Biochemist: Our target is the gammaproteobacterial enzyme that acetylates the N-terminal alanine of ribosomal protein bS18.

Its sequence is: MQIGLLSFSHLPQVMDIENEAYPWPWTEGMFADSIRSGHLCYLASDGDRALGYIVAYVAAGECHILNVCVDPAEQGNGLGRKLLRYALGVALDLGANEAFLEVRVSNDAAINLYEATGFEVVGVRPRYYPADDGREDALVYRLELSTINR

The starting design is a 94-residue minibinder: ETEAERTGRRLRFEVFALLAYAQYVDDDDEEADEAMGELLRTLTPDELEQFVGKLISHARELPRNPLVQQGRRRLIRVLERQGHHDLAEAVRAV

Predicted complex (target, then binder):
Amino acid sequence: MQIGLLSFSHLPQVMDIENEAYPWPWTEGMFADSIRSGHLCYLASDGDRALGYIVAYVAAGECHILNVCVDPAEQGNGLGRKLLRYALGVALDLGANEAFLEVRVSNDAAINLYEATGFEVVGVRPRYYPADDGREDALVYRLELSTINR
Amino acid sequence: ETEAERTGRRLRFEVFALLAYAQYVDDDDEEADEAMGELLRTLTPDELEQFVGKLISHARELPRNPLVQQGRRRLIRVLERQGHHDLAEAVRAV
Repeated sequence: MQIGLLSFSHLPQVMDIENEAYPWPWTEGMFADSIRSGHLCYLASDGDRALGYIVAYVAAGECHILNVCVDPAEQGNGLGRKLLRYALGVALDLGANEAFLEVRVSNDAAINLYEATGFEVVGVRPRYYPADDGREDALVYRLELSTINR
Repeated sequence: ETEAERTGRRLRFEVFALLAYAQYVDDDDEEADEAMGELLRTLTPDELEQFVGKLISHARELPRNPLVQQGRRRLIRVLERQGHHDLAEAVRAV
């Protein structure tokens, strides 16, 4: 298993994973926009097979994590944590002091991953995400990046 | 931690949430504009300047980021509606 740059050629496999993992997936255009914008876009792979990915960006001393996803078939192997640590390490090297992300209040697996990584809740956004019967709240998480060097 | 540090962290969190929201709403989403307007009305004049300044920093560093640009356009519209014309012009000038 290796982590490297996510490029346009990976998008077919990324979209297969994204569509399987989420009821409101990112579009291929959103991934393409991130690659074109110079975001931190990384792929976990085994040979030619995509296993998971992360998209983030760094600006104003902050790392904003926009999407982190592991193929449902590969979950439980610590890949999400490896992807997170990889992107956060790059963000620290680029001068970020803290990282932010948001997550659906119902996404227990992602919440557990983020808290195990050291993120802490700093806020709630009511009715943030689309949902079948209205909208779902988001938790906003923050990590102080100095803590990943210990 | 001082009160100024807590305020700064809150405003960074608020800017993050605003920019990330562009993933879930269209540029012309009126509910998103109303939500931003409500947020801005809770800020003191100094906090509003800090909020606007942080968004400007993101826009300067990531001029091609579509999430940042949507947030910038939304902020301009809302600032204009609330009569903050000098701040709206500062955001527009980026």

What is the site like?

Structural biologist: It spans several strands and the neighbouring loops and helices, mixing aromatic, aliphatic and charged side chains. All structures and binding effects here come from a computational model, not from measurement.

Biochemist: The starting design is the running best. What does Phe16→Leu do in its first helix?

Structural biologist: Computed binding goes down sharply. Phe16 lies against the target's His64, Phe100, Leu101, Glu102 and Val140, and with leucine the binder cannot be placed reliably. The smaller side chain probably cannot cover that patch as the flat ring does.

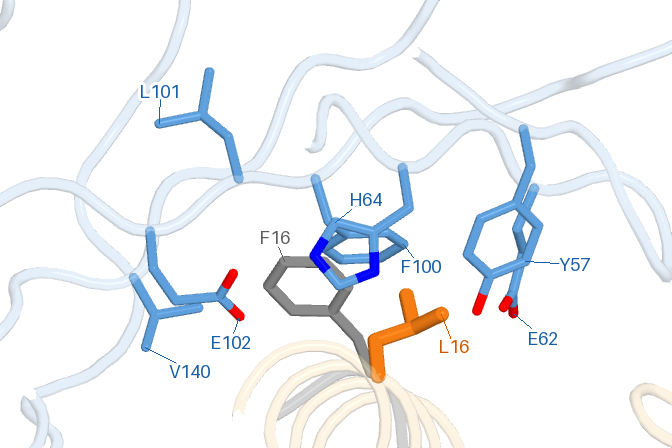
Phe16→Leu, with the old side chain gray, the new one orange, and target residues including His64, Phe100 and Val140 blue. These views use one predicted model apiece and draw its polar contacts as dashes; the text goes by what most predictions agree on, which may be fewer bonds.

Biochemist: And Asn65→Phe together with Pro66→Asn?

Structural biologist: That variant ranks far worse. Asn65, in a binder loop, hydrogen-bonds to target His39, while Pro66 opens the fourth helix against target Asp33. No dependable pose emerges afterwards. Losing either the polar contact or proline's rigidity could be responsible.

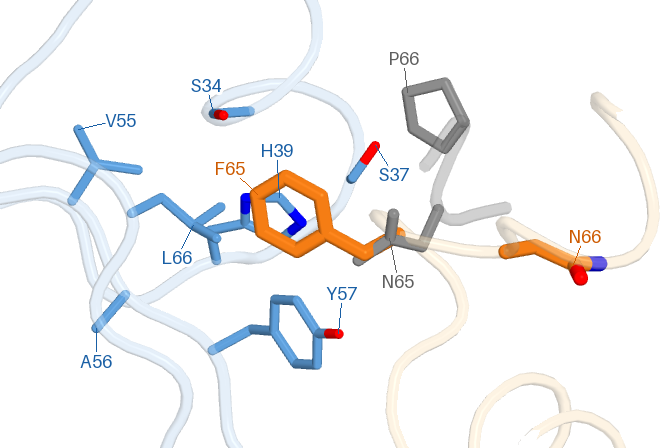
Asn65→Phe and Pro66→Asn, overlaid on the earlier design's pose near target Ser37, His39 and Tyr57.

Biochemist: What about Leu19→Ile in the first helix?

Structural biologist: Computed binding is essentially unchanged, so leucine stays. It only grazes target Tyr57 and His64, and isoleucine grazes just Tyr57. Such a marginal contact seems indifferent to where the side chain branches.

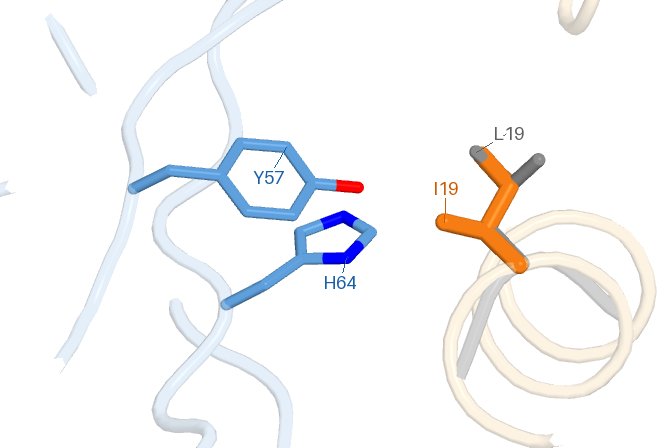
Leu19→Ile beside target Tyr57 and His64.

Biochemist: In the third helix, how does His58→Ser fare?

Structural biologist: It is a much poorer predicted binder. His58 rests on target Ala59, Ala60 and His64 and hydrogen-bonds to target Glu62. The variant's placement is uncertain, but serine is probably too short to span that surface.

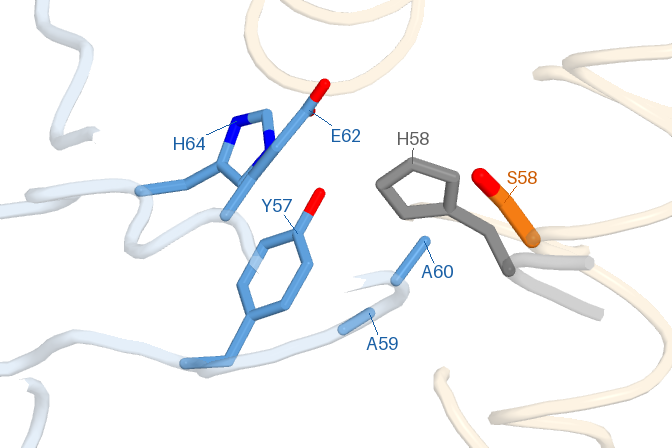
His58→Ser near target Ala59, Ala60, Glu62 and His64.

Biochemist: Back in the first helix, what does Arg12→Asn do?

Structural biologist: It is expected to hurt. Arg12 lies along the target's Glu62, Glu98 and Phe100 and forms a salt bridge with Glu98, despite the like charge of target Arg142 nearby. Asparagine gives no trustworthy pose, plausibly because it lacks both reach and charge.

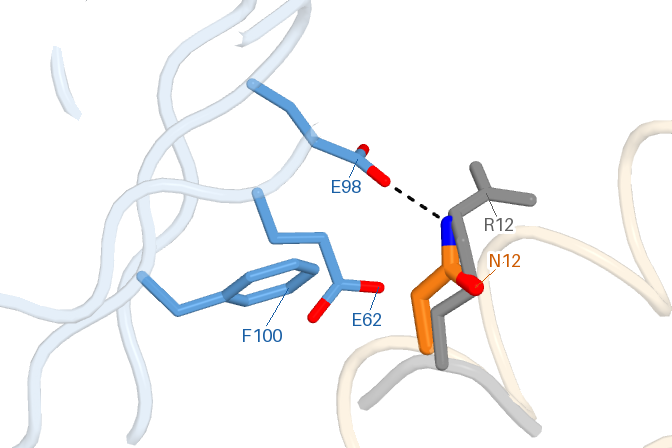
Arg12→Asn with target Glu62, Glu98 and Phe100.

Biochemist: And Glu14→Tyr, on the same helix?

Structural biologist: The variant underperforms in silico. Glu14 forms a salt bridge with target Arg125, which neutral tyrosine cannot reproduce. The new complex is poorly defined, so the missing charge pair is only the likely cause.

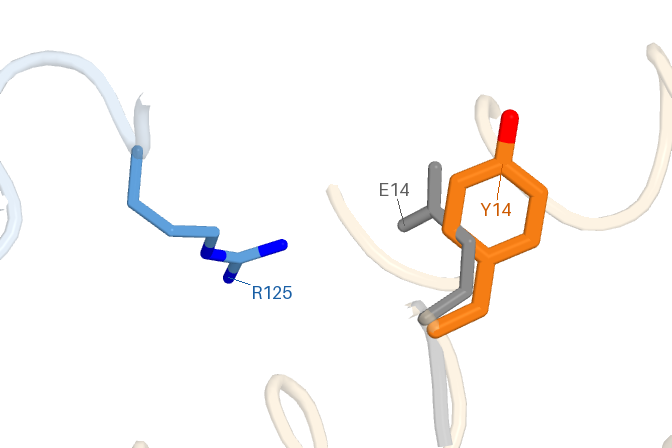
Glu14→Tyr beside target Arg125.

Biochemist: What happens with Phe16→Trp plus Gln23→Leu?

Structural biologist: Computed binding falls steeply, and no clear pose remains. Tryptophan may crowd the patch around target Phe100. Leucine cannot make the hydrogen bonds that Gln23, further along the first helix, forms with target Trp26 and Glu102. The two effects can't be separated here.

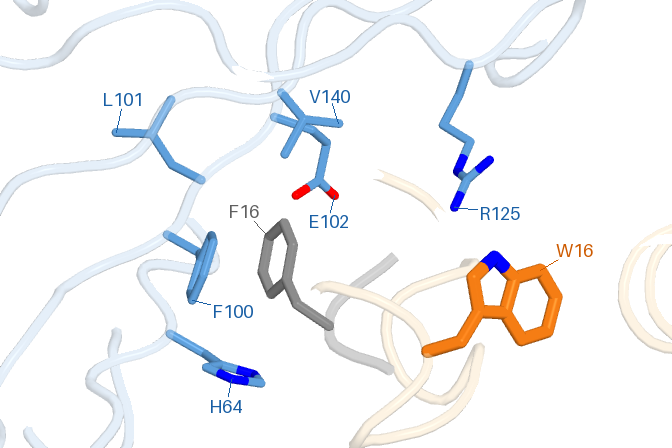
Phe16→Trp, overlaid on the earlier design's pose among target His64, Phe100, Glu102 and Val140.

Biochemist: How about Ser57→Ala in the third helix?

Structural biologist: It ranks better and becomes the running best, so Ala57 is carried forward. Both side chains merely brush target Ala60, so the contacts don't explain the gain. Alanine's greater preference for helices may contribute.

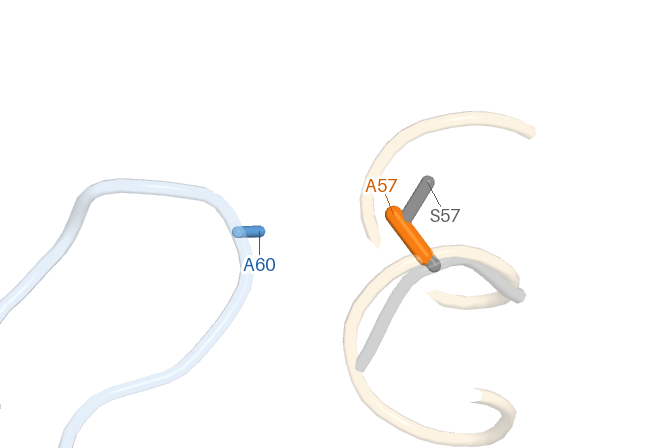
Ser57→Ala beside target Ala60.

Biochemist: On that background, what does Ala20→Gly do?

Structural biologist: It ranks worse. Ala20, in the first helix, lightly touches target Glu102 and Tyr128. Gly20 gains a backbone hydrogen bond to Tyr128, and binder Lys54 reaches target Ala60 and Glu62. However, binder Ala17 loses its own bond to Tyr128, while binder Phe13 and Gln23 lose packing against target Phe100 and Trp26, respectively. The helix may be sitting less favorably.

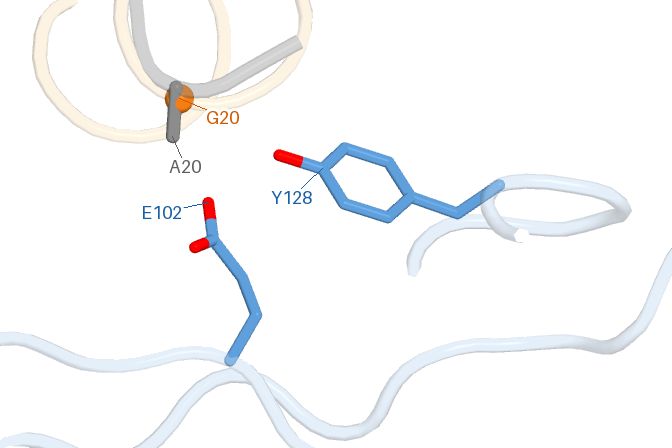
Ala20→Gly near target Glu102 and Tyr128.

Biochemist: What about Arg12→Glu with Asn65→His?

Structural biologist: The pair is expected to hurt badly, and its binding mode is unresolved. Glutamate would face target Glu98 with a like charge where arginine makes a salt bridge. Histidine might also disturb the loop's hydrogen bond to target His39, so neither takes sole blame.

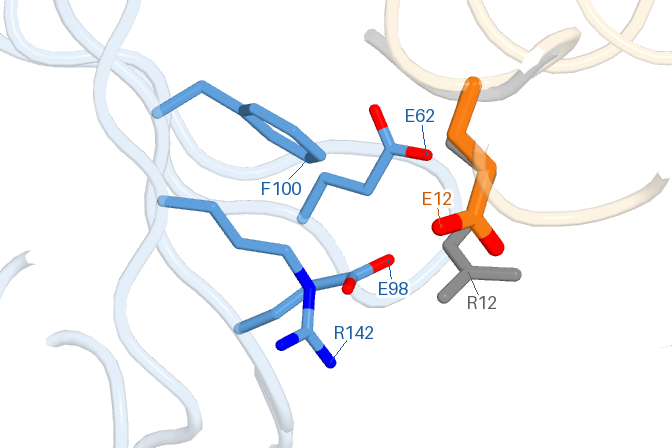
Arg12→Glu with target Glu62, Glu98, Phe100 and Arg142.

Biochemist: And Gln23→Trp by itself?

Structural biologist: It ranks far below the running best. There, Gln23 hydrogen-bonds to target Trp26 and nestles against that ring and target Met30. The variant has no convincing pose, and I suspect a bulky indole doesn't fit where the slender amide does.

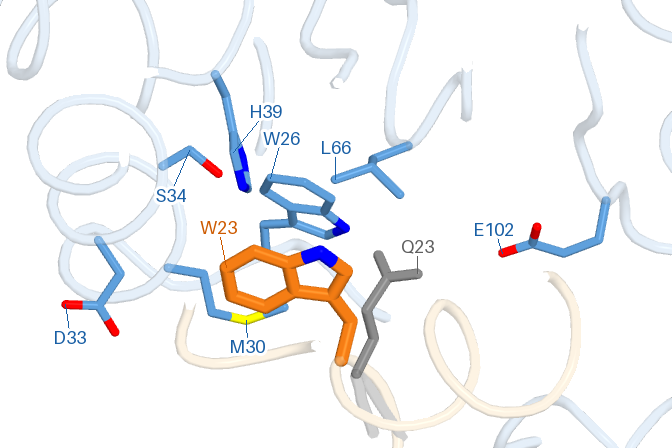
Gln23→Trp near target Trp26, Met30 and Glu102.

Biochemist: How does Arg12→Leu compare?

Structural biologist: It is a far poorer predicted binder, with no settled placement. Leucine could in principle offer a greasy surface to target Phe100, but it cannot pair with target Glu98. Hydrophobicity alone appears insufficient here.

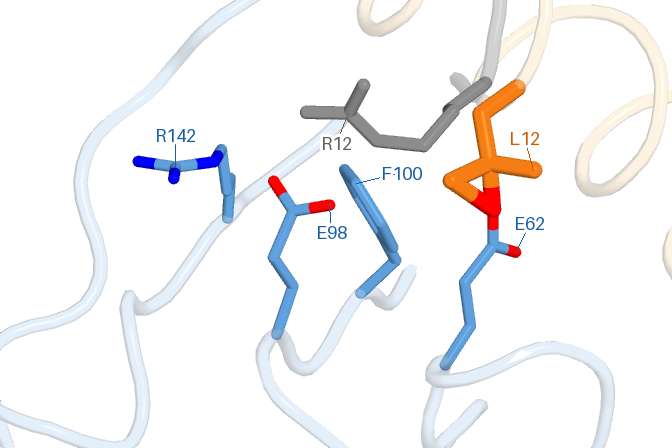
Arg12→Leu beside target Glu62, Glu98, Phe100 and Arg142.

Biochemist: What does Phe16→Asp give?

Structural biologist: A large drop in computed binding. The new arrangement is uncertain, but aspartate removes the ring that covers target Phe100 and Val140. It would also put a negative charge near target Glu102, which is probably costly.

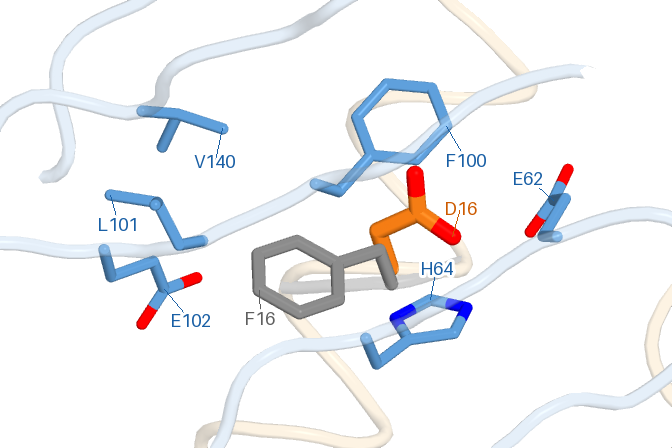
Phe16→Asp among target His64, Phe100, Glu102 and Val140.

Biochemist: And Arg12→Lys combined with Asn65→Leu?

Structural biologist: That variant underperforms heavily in silico and cannot be positioned with confidence. Lysine keeps the charge but may not meet target Glu98 as arginine does, and leucine's side chain cannot hydrogen-bond to target His39. With both changed, we can't tell whether lysine alone is tolerated.

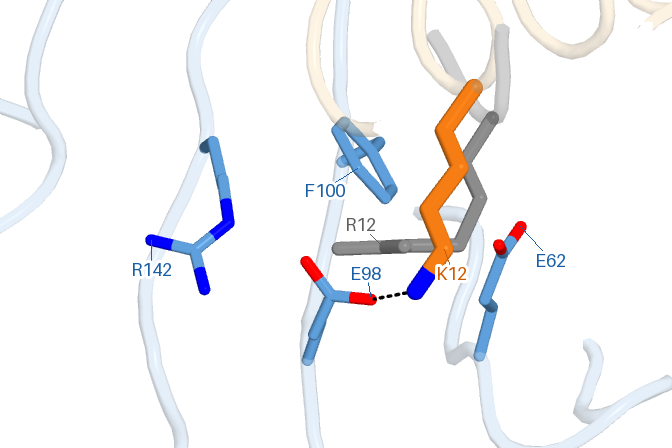
Arg12→Lys near target Glu62, Glu98, Phe100 and Arg142.

Biochemist: What about Phe13→Gly in the first helix?

Structural biologist: Computed binding goes up sharply, and Gly13 joins Ala57 in the running best. Phe13 presses against target Phe100, Val122, Gly123 and Val140, whereas glycine only skims Phe100 and Val140. Elsewhere, binder Lys54 gains a hydrogen bond to the backbone of target Ala60 and a salt bridge with target Glu62. Removing the ring may let the binder settle better. Lys54 may not be the whole explanation, since it also gains contacts with Ala20→Gly.

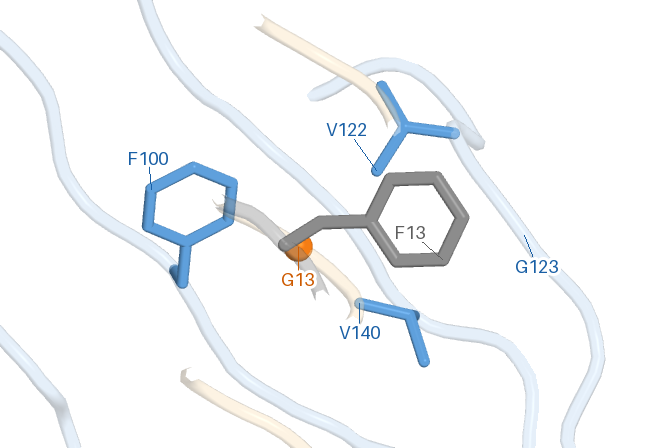
Phe13→Gly with target Phe100, Val122, Gly123 and Val140.

Biochemist: From there, how does Arg12→Tyr do?

Structural biologist: It ranks much worse. Tyrosine keeps contact with target Phe100 but gives up target Glu62 and Glu98, salt bridge included. Binder Ala17 and Leu18 gain some packing, while binder Phe16, Gln23 and His58 each lose part of their contact. As with the other replacements, arginine's combined reach and positive charge seem to be what is missing.

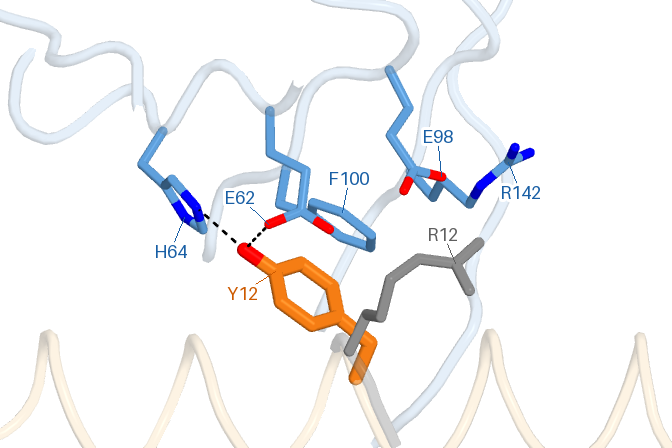
Arg12→Tyr among target Glu62, Glu98, Phe100 and Arg142.

Biochemist: And Leu19→Ile together with His58→Phe?

Structural biologist: This is a better predicted binder, and both changes are kept. Ile19, like leucine, hardly reaches target Tyr57 and His64. Phe58 forfeits histidine's hydrogen bonds to target Glu62 and His64, but keeps the packing on target Ala59, Ala60 and His64 and extends it to Tyr57 and Glu62. Since Leu19→Ile alone is neutral in the starting design, Phe58 probably supplies the gain. Taken with the serine result, that suggests ring packing matters more here than hydrogen bonding.

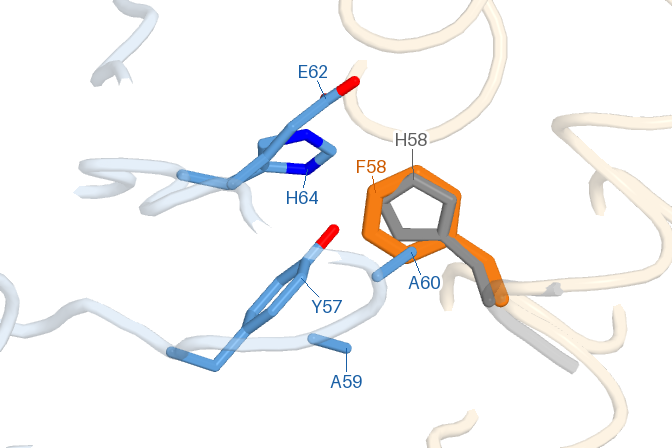
His58→Phe with target Tyr57, Ala59, Ala60, Glu62 and His64.

Biochemist: Which design is best overall?

Structural biologist: That last variant, which ranks far better than the start and carries Phe13→Gly, Leu19→Ile, Ser57→Ala and His58→Phe. Its interface is confidently predicted.

Its sequence is: ETEAERTGRRLRGEVFALIAYAQYVDDDDEEADEAMGELLRTLTPDELEQFVGKLIAFARELPRNPLVQQGRRRLIRVLERQGHHDLAEAVRAV

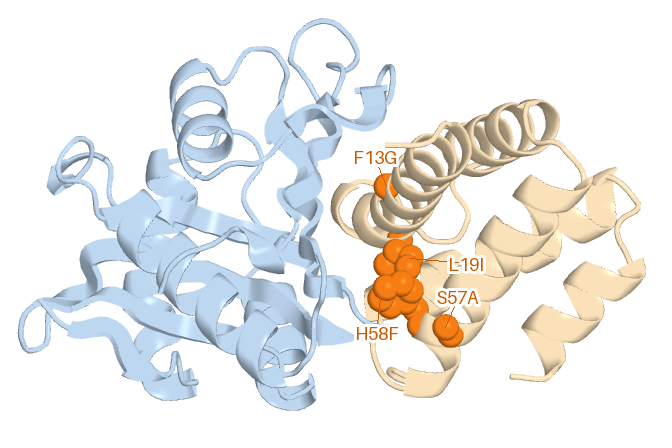
The final complex, with the target pale blue, the binder pale orange and side chains that differ from the start as orange spheres.

Biochemist: So what does this target want from a binder?

Structural biologist: On the binder's first helix, the predictions favor Arg12 paired with target Glu98, Glu14 paired with target Arg125, Phe16 on the patch around target Phe100, and a slim, polar Gln23 beside target Trp26. Glycine is preferred to phenylalanine at position 13, but alanine to glycine at 20. On the third helix, they favor alanine at 57 and a ring at 58, apparently phenylalanine over histidine.

The modelled interface also uses binder Ala17, Tyr21 and Tyr24 against the target's Tyr128 loop, and binder Lys54, Glu61 and Leu62 around target Ala59 and Ala60, though none of these is varied. Binder Asn65 looks worth keeping for its bond to target His39, but it is only ever changed alongside another residue.

The predictions argue against neutral or acidic residues at 12, losing the charge at 14, replacing the phenyl ring at 16, adding bulk at 23 and shrinking the side chain at 58.